The binder covers a largely helical surface of an Spx/MgsR family RNA polymerase-binding regulatory protein from Lactococcus lactis, where leucines lie among charged and polar side chains and short loops offer exposed backbone. The binder is a nanobody, numbered sequentially along its chain rather than by an antibody scheme.

Target sequence: MIRFYSSFSSSSSRKARHWLTNHKLEFLEIKINSHHFTDIEIKHILSLTESGTDDIISKHCNGYKNIAPFLNDLTLNELVDKINQSPSLLKRPLLIDDKRLQVGFNEEQLRKFLPRDFRHAEKENFLNRIDI

Starting nanobody: QVQLVESGGGLVQAGGSLRLSCAASGRTFSIIFMGWFRQAPGKEREFVAAIRWIGGRTYYADSVKGRFTISRDNAKNTVYLQMNSLKPEDTAVYYCAASLGFRSVRSSSYVHYWGQGTQVTVSS

Modelled complex:
Amino acid sequence: MIRFYSSFSSSSSRKARHWLTNHKLEFLEIKINSHHFTDIEIKHILSLTESGTDDIISKHCNGYKNIAPFLNDLTLNELVDKINQSPSLLKRPLLIDDKRLQVGFNEEQLRKFLPRDFRHAEKENFLNRIDI
Amino acid sequence: QVQLVESGGGLVQAGGSLRLSCAASGRTFSIIFMGWFRQAPGKEREFVAAIRWIGGRTYYADSVKGRFTISRDNAKNTVYLQMNSLKPEDTAVYYCAASLGFRSVRSSSYVHYWGQGTQVTVSS
């Protein structure tokens, strides 16, 4: 099951929703600006990143300038608090399953969510590995 | 509180290998980095290697690159340091380190928790 973190004002979120629908992929849409993030949830997202917070924290929002000097000194709980206080800190959209993360809209990169030969490879991977 | 317990130290001849382990217990959910420092007698504690627990990116001191490999087992909350081609200069007490922040543990000032240390002695 794909978790699709979106926002209304994001054209990339709209493009990603269209892409998911056109490929008939099942997903749960989560509206970032009204969602309450937990530390478990944010840790899971971070576990799928290559560069940690740099991969998911937007540098283009006013909230970033307020935390930029100490972003890497925050603990997980503090980072989650900052995200919940200012959801604009998160890049959008985010597409996530148990093993894969996509940040933003990129058609070539989104193909990683497709079944290999129209199999449900994500489902098999999920059933073979449960680790949060 | 996080507890860190090292194992795997000992005496080895130059050119030999050792594998250190560090098991984390307690409130481990918030750990972002784990790593290793070492301290020879009369010297300051120095960075050896670190792994970002989330995502697996690794970091090494120049003096150990190519010889040491850090790895992790997230299911066991354990990090390993495989030390190959050991030299007498590698003789030290090796300390496991953990950090709750997103800044790399290259400096001891970013470490939140330390293990008790395990002795590694490399004879010529």
């Amino acid at each position: 099951m794909i978790r699709f973190y979106s926002s209304f004002s994001s054209s990339s979120s709209r493009k990603a929703r269209h892409w998911l629908t056109n490929h008939k992929l099942e997903f749960l849409e989560i509206k970032i600006n009204s969602h309450h993030f937990t530390d478990i949830e944010i840790k899971h997202i971070l576990s799928l990143t290559e560069s940690g917070t740099d991969d998911i924290i937007s540098k283009h929002c006013n909230g970033y300038k307020n935390i930029a000097p100490f972003l890497n000194d925050l603990t997980l709980n503090e980072l989650v608090d900052k995200i919940n206080q200012s959801p604009s800190l998160l890049k959008r959209p985010l597409l996530i399953d148990d093993k894969r993360l996509q940040v933003g809209f990129n058609e070539e990169q989104l193909r990683k969510f497709l079944p290999r030969d129209f199999r449900h490879a994500e489902k098999e991977n999920f059933l073979n590995r449960i680790d949060i | 509180q996080v507890q860190l317990v090292e194992s795997g130290g000992g005496l080895v001849q130059a050119g030999g290998s050792l594998r250190l382990s560090c098991a984390a217990s307690g409130r481990t959910f918030s750990i972002i980095f784990m790593g290793w420092f070492r301290q020879a007698p009369g010297k300051e504690r120095e960075f050896v290697a670190a792994i970002r627990w989330i995502g697996g990116r690794t970091y090494y001191a120049d003096s150990v690159k190519g010889r040491f490999t850090i790895s992790r087992d997230n299911a066991k909350n354990t990090v390993y340091l495989q030390m190959n081609s050991l030299k007498p200069e590698d003789t030290a007490v090796y300390y496991c380190a953990a950090s709750l922040g997103f800044r790399s543990v290259r400096s001891s000032s970013y470490v939140h928790y330390w293990g008790q240390g395990t002795q590694v002695t490399v004879s010529s």

All structures and outcomes here come from computational predictions evaluated at the interface, and none is measured. Each variant is built on and compared with the reference, the best design so far. Mutations are always in the nanobody.

We begin in CDR3 with F102I+R103F. Phe102 nestles among the target's Leu46, Thr53, Leu74, Leu76 and Leu79, Arg103 forms a salt bridge with its Asp73, and both make backbone hydrogen bonds to its Asn72. The modelled interaction gets much weaker, and no reliable pose emerges. Isoleucine may fill the leucine patch poorly, and phenylalanine cannot pair with aspartate, but the two effects are inseparable here.

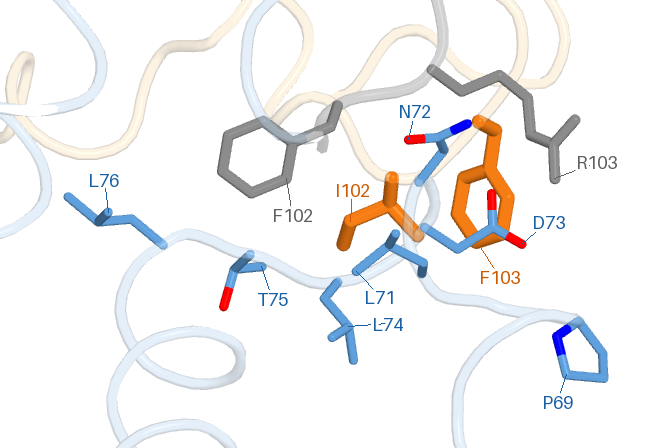
F102I+R103F overlaid on the reference pose near target Asn72, Asp73 and Leu74, with old side chains gray, new ones orange and target residues blue. Dashes in these pictures mark polar contacts in a single prediction; the discussion ignores those that don't recur across predictions.

L100D+G101E alters two residues that only graze the target, Leu100 near its Leu74, Thr75 and Leu76, and Gly101 near its Asn72, Asp73 and Leu74. The result is a far weaker modelled interaction, with no dependable placement. Two new negative charges near the target's Asp73 plausibly repel it.

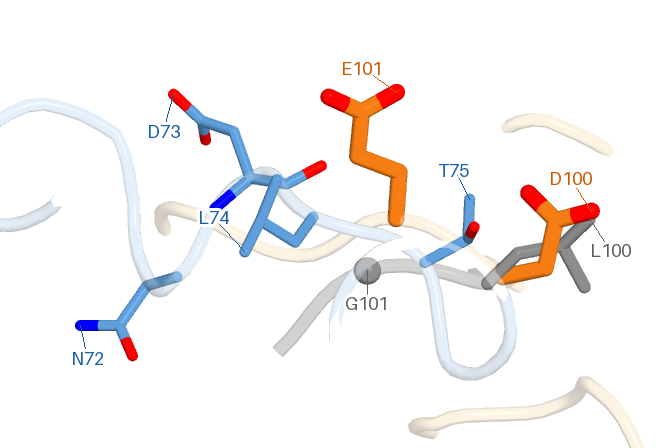
L100D+G101E overlaid on the reference pose beside target Asp73, Leu74 and Thr75.

In CDR2, R52K+I54Y replaces Arg52, which hydrogen-bonds to the backbone of target Glu50 and touches Ser51, and Ile54, which rests against target Lys43, Leu46 and Ser47. The modelled interaction weakens sharply, leaving the pose uncertain. Tyrosine may be too bulky for the isoleucine's space, though the lysine could also contribute.

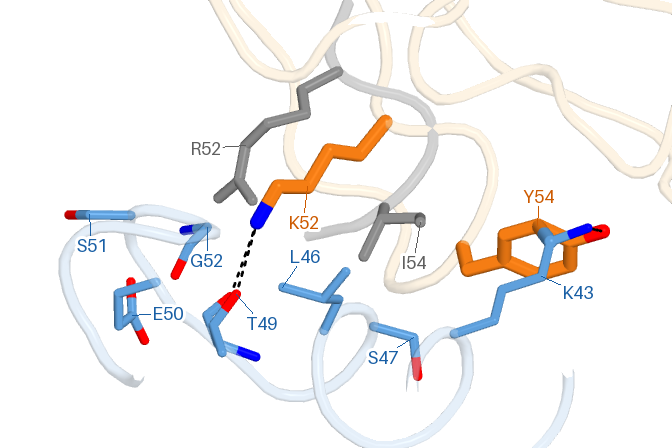
R52K+I54Y near target Lys43, Leu46, Ser47 and Glu50.

G55S+G101Q gives side chains to two glycines, Gly55 lightly touching target Ser47 and Thr49, and Gly101 skirting target Asp73. The modelled interaction gets weaker. Without a trustworthy pose, we can only suggest that a side chain crowds the interface or restricts a loop.

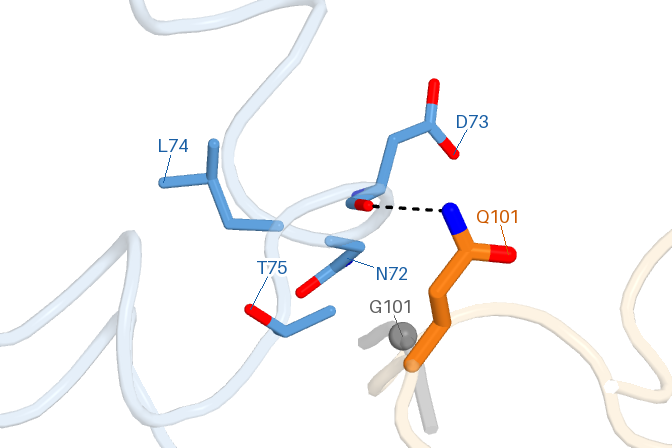
G101Q beside target Asn72, Asp73 and Leu74.

I54R+F102Y changes both nanobody residues that lean on the target's Leu46. This variant has a weaker modelled interaction and no settled pose. Arginine would bring positive charge near target Lys43, and tyrosine a hydroxyl into the leucine patch, either of which could be costly.

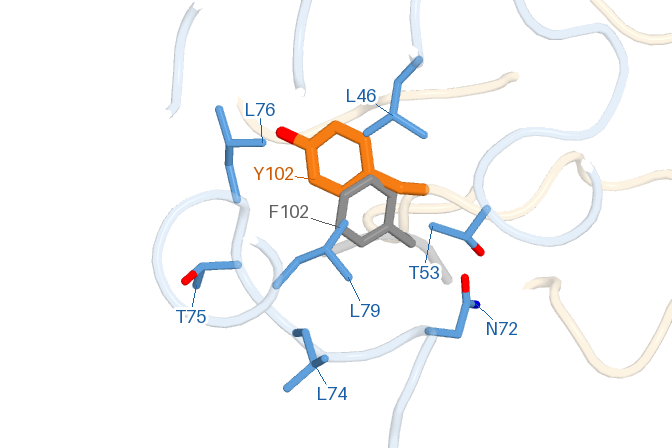
F102Y among target Leu46, Thr53, Leu76 and Leu79.

R52N+R103Y replaces the arginines that reach the target's Glu50 backbone and Asp73 side chain, respectively. The modelled interaction becomes much weaker, and the nanobody cannot be placed with confidence. Losing the salt bridge is a plausible cause, although this pair does not isolate it.

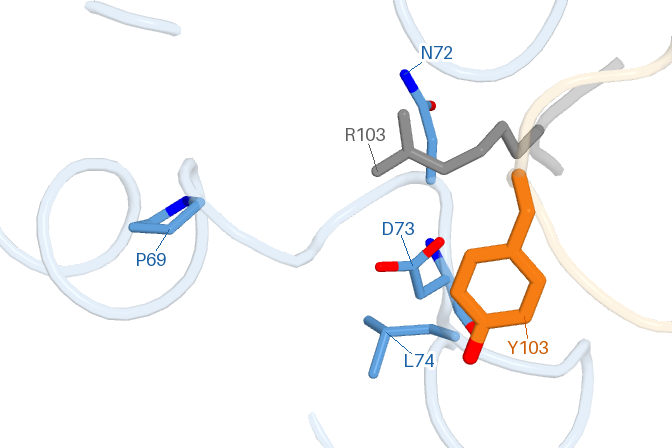
R103Y overlaid on the reference pose near target Asn72 and Asp73.

R52S+G101T shortens Arg52, the partner of target Glu50 and Ser51, and enlarges Gly101, which brushes the stretch around target Asp73. The modelled interaction gets stronger, and this variant becomes the reference, carrying both mutations forward. Ser52 makes no lasting contact, while Thr101 lies against the target's Asp73 and Leu74. The added packing may explain the gain, and the old Arg52 hydrogen bond appears dispensable.

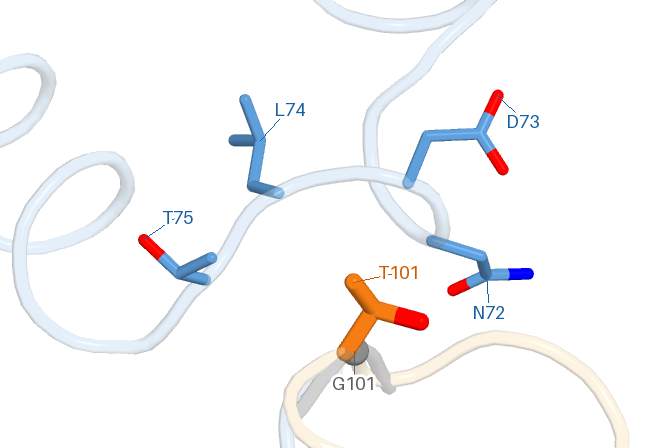
G101T beside target Asp73, Leu74 and Thr75.

T101S+F102N trims Thr101, which touches target Asp73 and Leu74, and replaces Phe102, whose contacts in the leucine patch now also include target Thr75. A large weakening of the modelled interaction follows, with no credible pose. Small, polar asparagine would probably leave much of that hydrophobic surface uncovered.

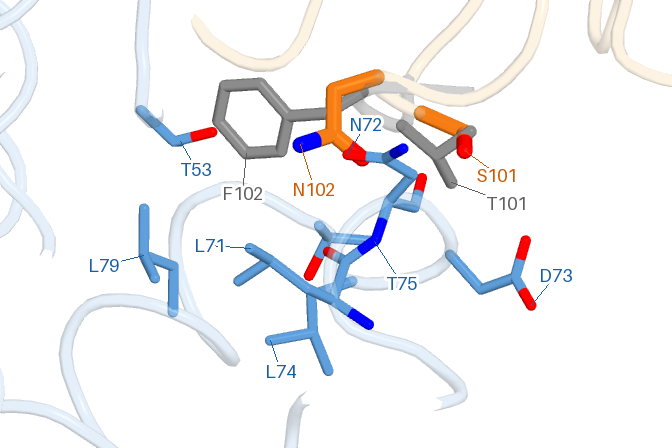
T101S+F102N overlaid on the reference pose near target Thr53, Leu74 and Leu79.

L100F+T101S pairs the same trimming of Thr101 with a replacement for Leu100, which skims target Leu74, Thr75 and Leu76. The modelled interaction weakens. Phe100 stays just as peripheral, while Ser101 keeps target Asp73 but loses Leu74. This suggests that threonine's methyl group supplies useful packing, although the phenylalanine may share responsibility.

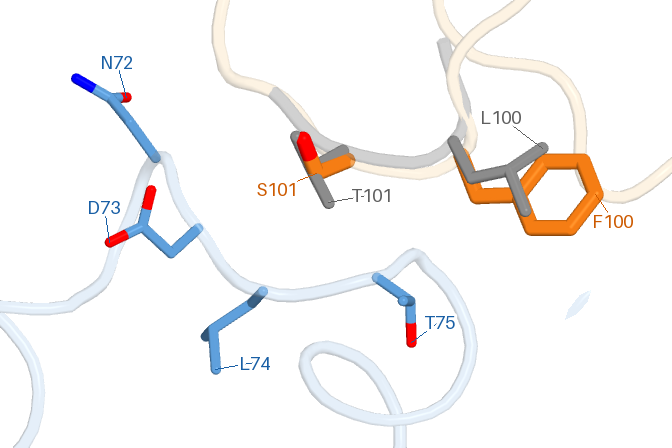
L100F+T101S beside target Asp73, Leu74 and Thr75.

In CDR1, T28S+F29N changes Thr28, which grazes target Lys43, and Phe29, which lies against target Asp39, Ile40, Lys43 and Leu76 and hydrogen-bonds to Lys43 through its backbone. The modelled interaction is essentially unchanged, and the reference stays. Ser28 remains marginal, and Asn29 loses the packing but keeps the hydrogen bond. The nanobody's Ile31 gains a backbone bond to Lys43, while its Ile54 loses contact with that lysine. The extra bond may offset the lost packing.

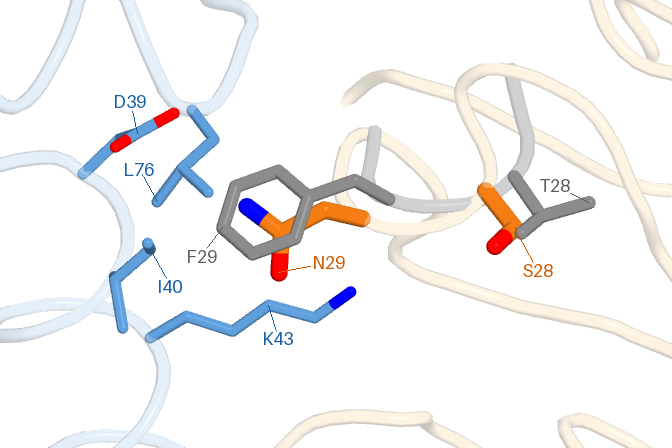
T28S+F29N near target Asp39, Ile40, Lys43 and Leu76.

F29N+I32K again removes the ring beside target Ile40 and Lys43, and also replaces Ile32, which lightly touches target Leu76. Here the modelled interaction gets far weaker, and the pose is unresolved. Since F29N was tolerated alongside T28S, suspicion falls on Lys32, a charge introduced near a hydrophobic patch and the target's own Lys43.

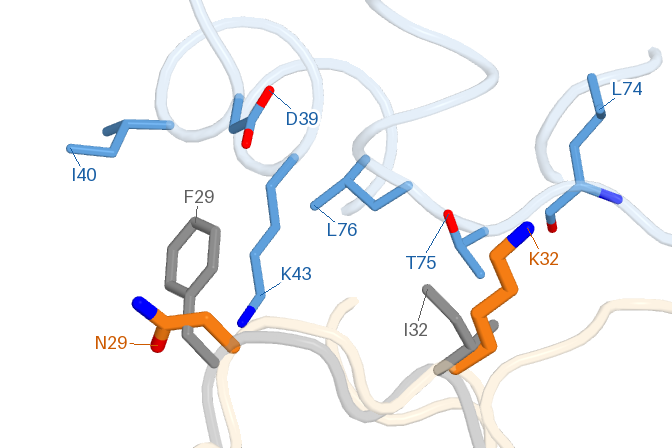
F29N+I32K overlaid on the reference pose near target Lys43 and Leu76.

L100R+F102Q replaces Leu100 at the edge of the target's leucine patch and Phe102 at its centre. The modelled interaction is much weaker, with no convincing pose. Both new side chains are polar, and burying them against leucines would probably cost hydrogen bonds to water without repayment.

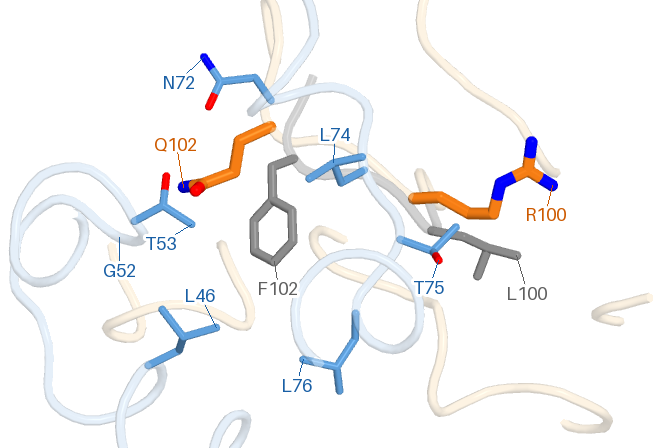
L100R+F102Q near target Leu46, Leu74 and Leu76.

I54Q+G55D changes Ile54, now resting on target Lys43 and Leu46, and Gly55, whose backbone now hydrogen-bonds to that of target Ser47. The modelled interaction weakens greatly, and no firm placement is found. Glutamine is less hydrophobic than isoleucine, and aspartate may disturb the glycine's close backbone approach.

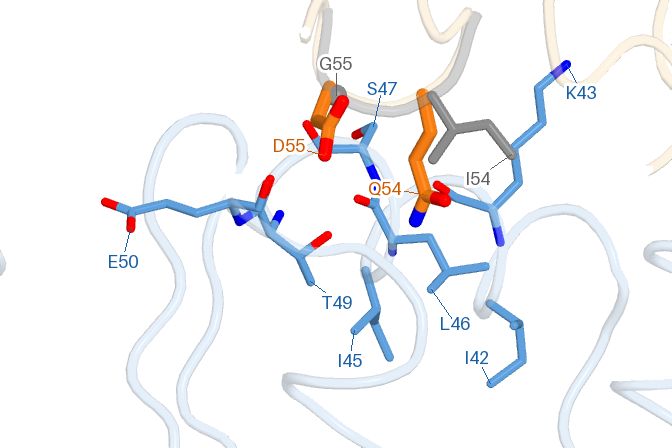
I54Q+G55D overlaid on the reference pose near target Lys43, Leu46 and Ser47.

I54T+T101V makes the residue against target Lys43 and Leu46 more polar, and the one against target Asp73 and Leu74 less so. The outcome is a much weaker modelled interaction without a reliable pose. All these side chains branch at the beta carbon, so branching alone seems insufficient. Position 54 may need hydrophobic bulk, or position 101 its hydroxyl.

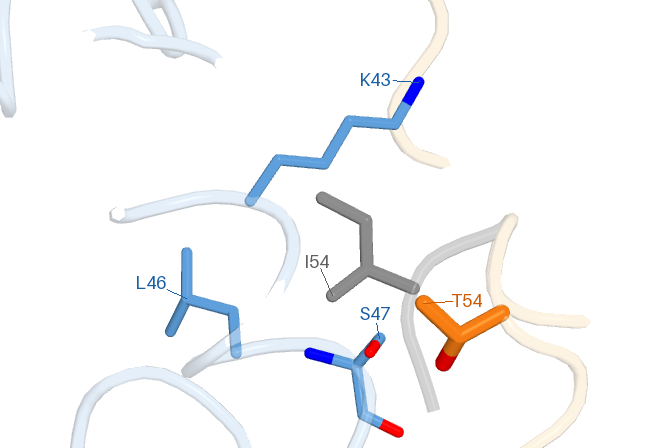
I54T overlaid on the reference pose beside target Lys43, Leu46 and Ser47.

F29Y+T101H adds a hydroxyl to Phe29, beside target Asp39, Ile40, Lys43 and Leu76, and puts a ring in place of Thr101, beside target Asp73 and Leu74. The modelled interaction gets weaker. Tyr29 keeps its backbone bond to Lys43 but packs only against Asp39, and the nanobody's Thr28 gains a backbone bond to that lysine. His101 touches Asp73 but loses Leu74, as serine did, again suggesting that the leucine contact is useful.

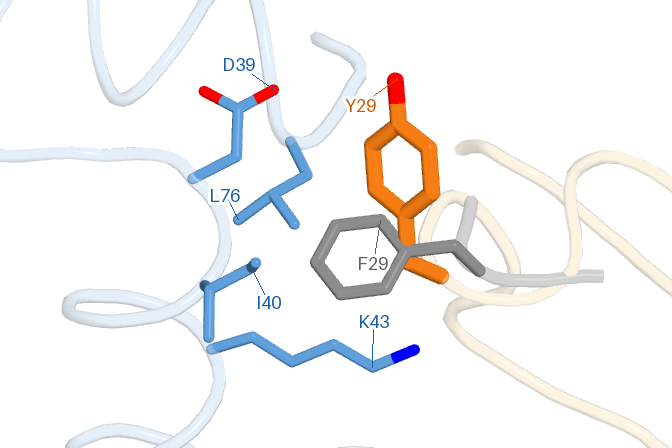
F29Y near target Asp39, Ile40, Lys43 and Leu76.

F29S+T101E revisits those positions, removing the ring near target Ile40 and the threonine against target Asp73 and Leu74. This time the modelled interaction becomes far weaker, and the pose is doubtful. Because the ring was dispensable once before, repulsion between Glu101 and the target's Asp73 seems the likelier cause.

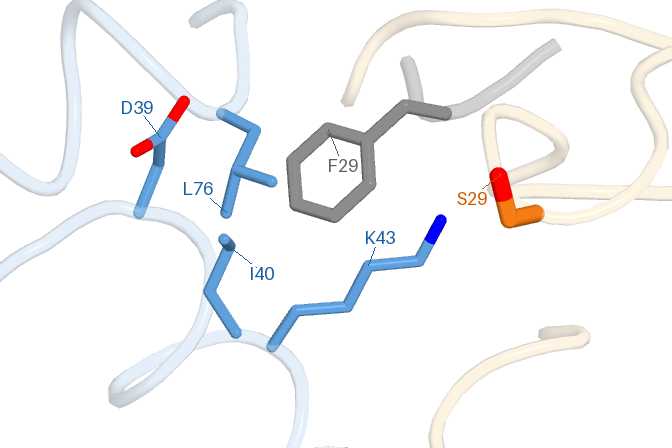
F29S near target Asp39, Ile40 and Lys43.

I54R+R103S replaces the isoleucine on target Lys43 and Leu46 and the arginine paired with target Asp73. The modelled interaction drops steeply in strength, with no secure pose. A likely reading is that the variant puts positive charge beside a lysine while removing it from an aspartate.

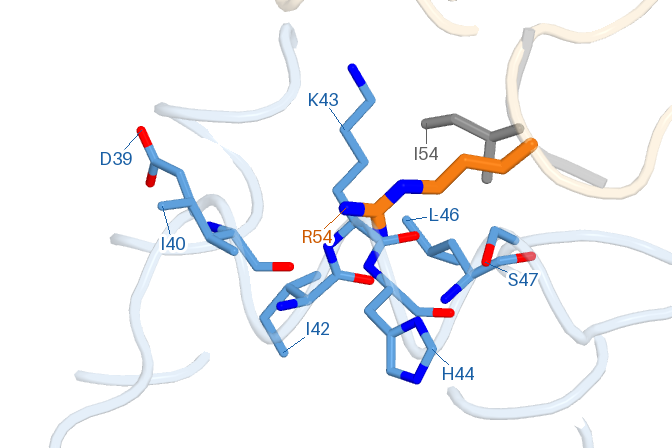
I54R overlaid on the reference pose near target Lys43, Leu46 and Ser47.

I32L+R57P changes two peripheral residues, Ile32 near target Leu76 and Arg57 near target Glu50 and Ser51. The modelled interaction gets much stronger, and this variant becomes the reference. Leu32 only brushes target Lys43 and Leu76, and Pro57 only Glu50, so their own contacts explain little. New hydrogen bonds appear nearby, however, from the backbones of nanobody Ile31, Ile54 and Gly56 to target Lys43, Thr49 and the Glu50 backbone, respectively. Proline may hold CDR2 in a suitable shape while leucine adjusts CDR1, but neither is tested alone.

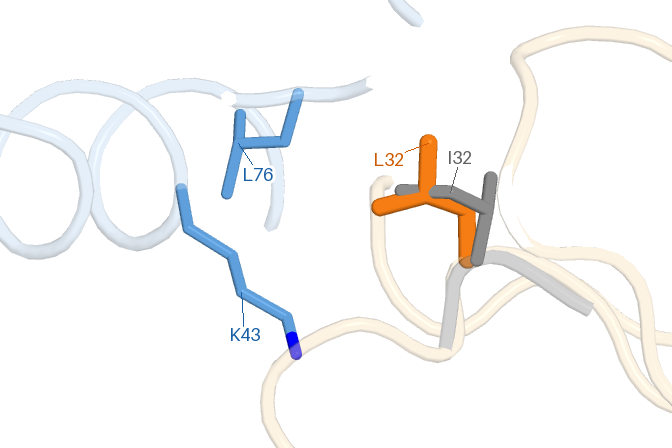
I32L beside target Lys43 and Leu76.

That variant is the best overall, carrying I32L+R52S+R57P+G101T. Its interface is predicted with confidence, and its modelled interaction is much stronger than that of the starting design.

Final nanobody: QVQLVESGGGLVQAGGSLRLSCAASGRTFSILFMGWFRQAPGKEREFVAAISWIGGPTYYADSVKGRFTISRDNAKNTVYLQMNSLKPEDTAVYYCAASLTFRSVRSSSYVHYWGQGTQVTVSS

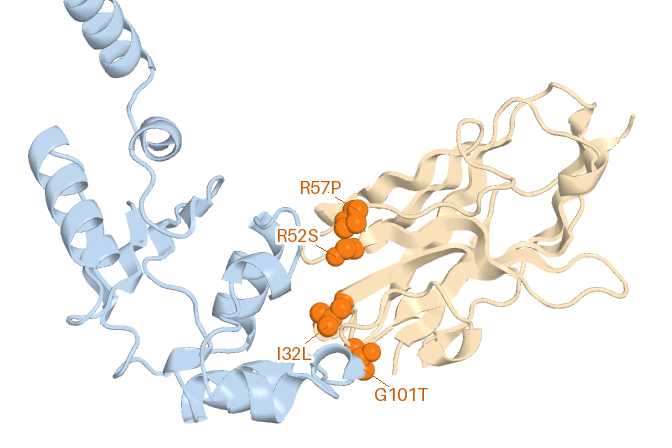
The whole final complex, with the target pale blue, the nanobody pale orange and side chains that differ from the start as orange spheres.

Although the mutations always come in pairs, the predictions favor a consistent picture. CDR3 should present phenylalanine at 102 to the target's leucine patch, with backbone hydrogen bonds to target Asn72 and Leu74. Beside it, they favor arginine at 103 for target Asp73, and threonine at 101, compact yet able to reach target Leu74. In CDR2 they favor hydrophobic Ile54 against target Lys43 and Leu46, glycine at 55, and a backbone that bonds to target Thr49 and Glu50, with Ser52 and Pro57 in place of arginines. CDR1 holds target Lys43 through the backbones of residues 29 and 31, with leucine at 32, and the ring at 29 appears replaceable in at least one setting. The predictions disfavor acidic side chains near target Asp73, positive ones at 32 or 54 near target Lys43, and polar replacements for Ile54 or Phe102.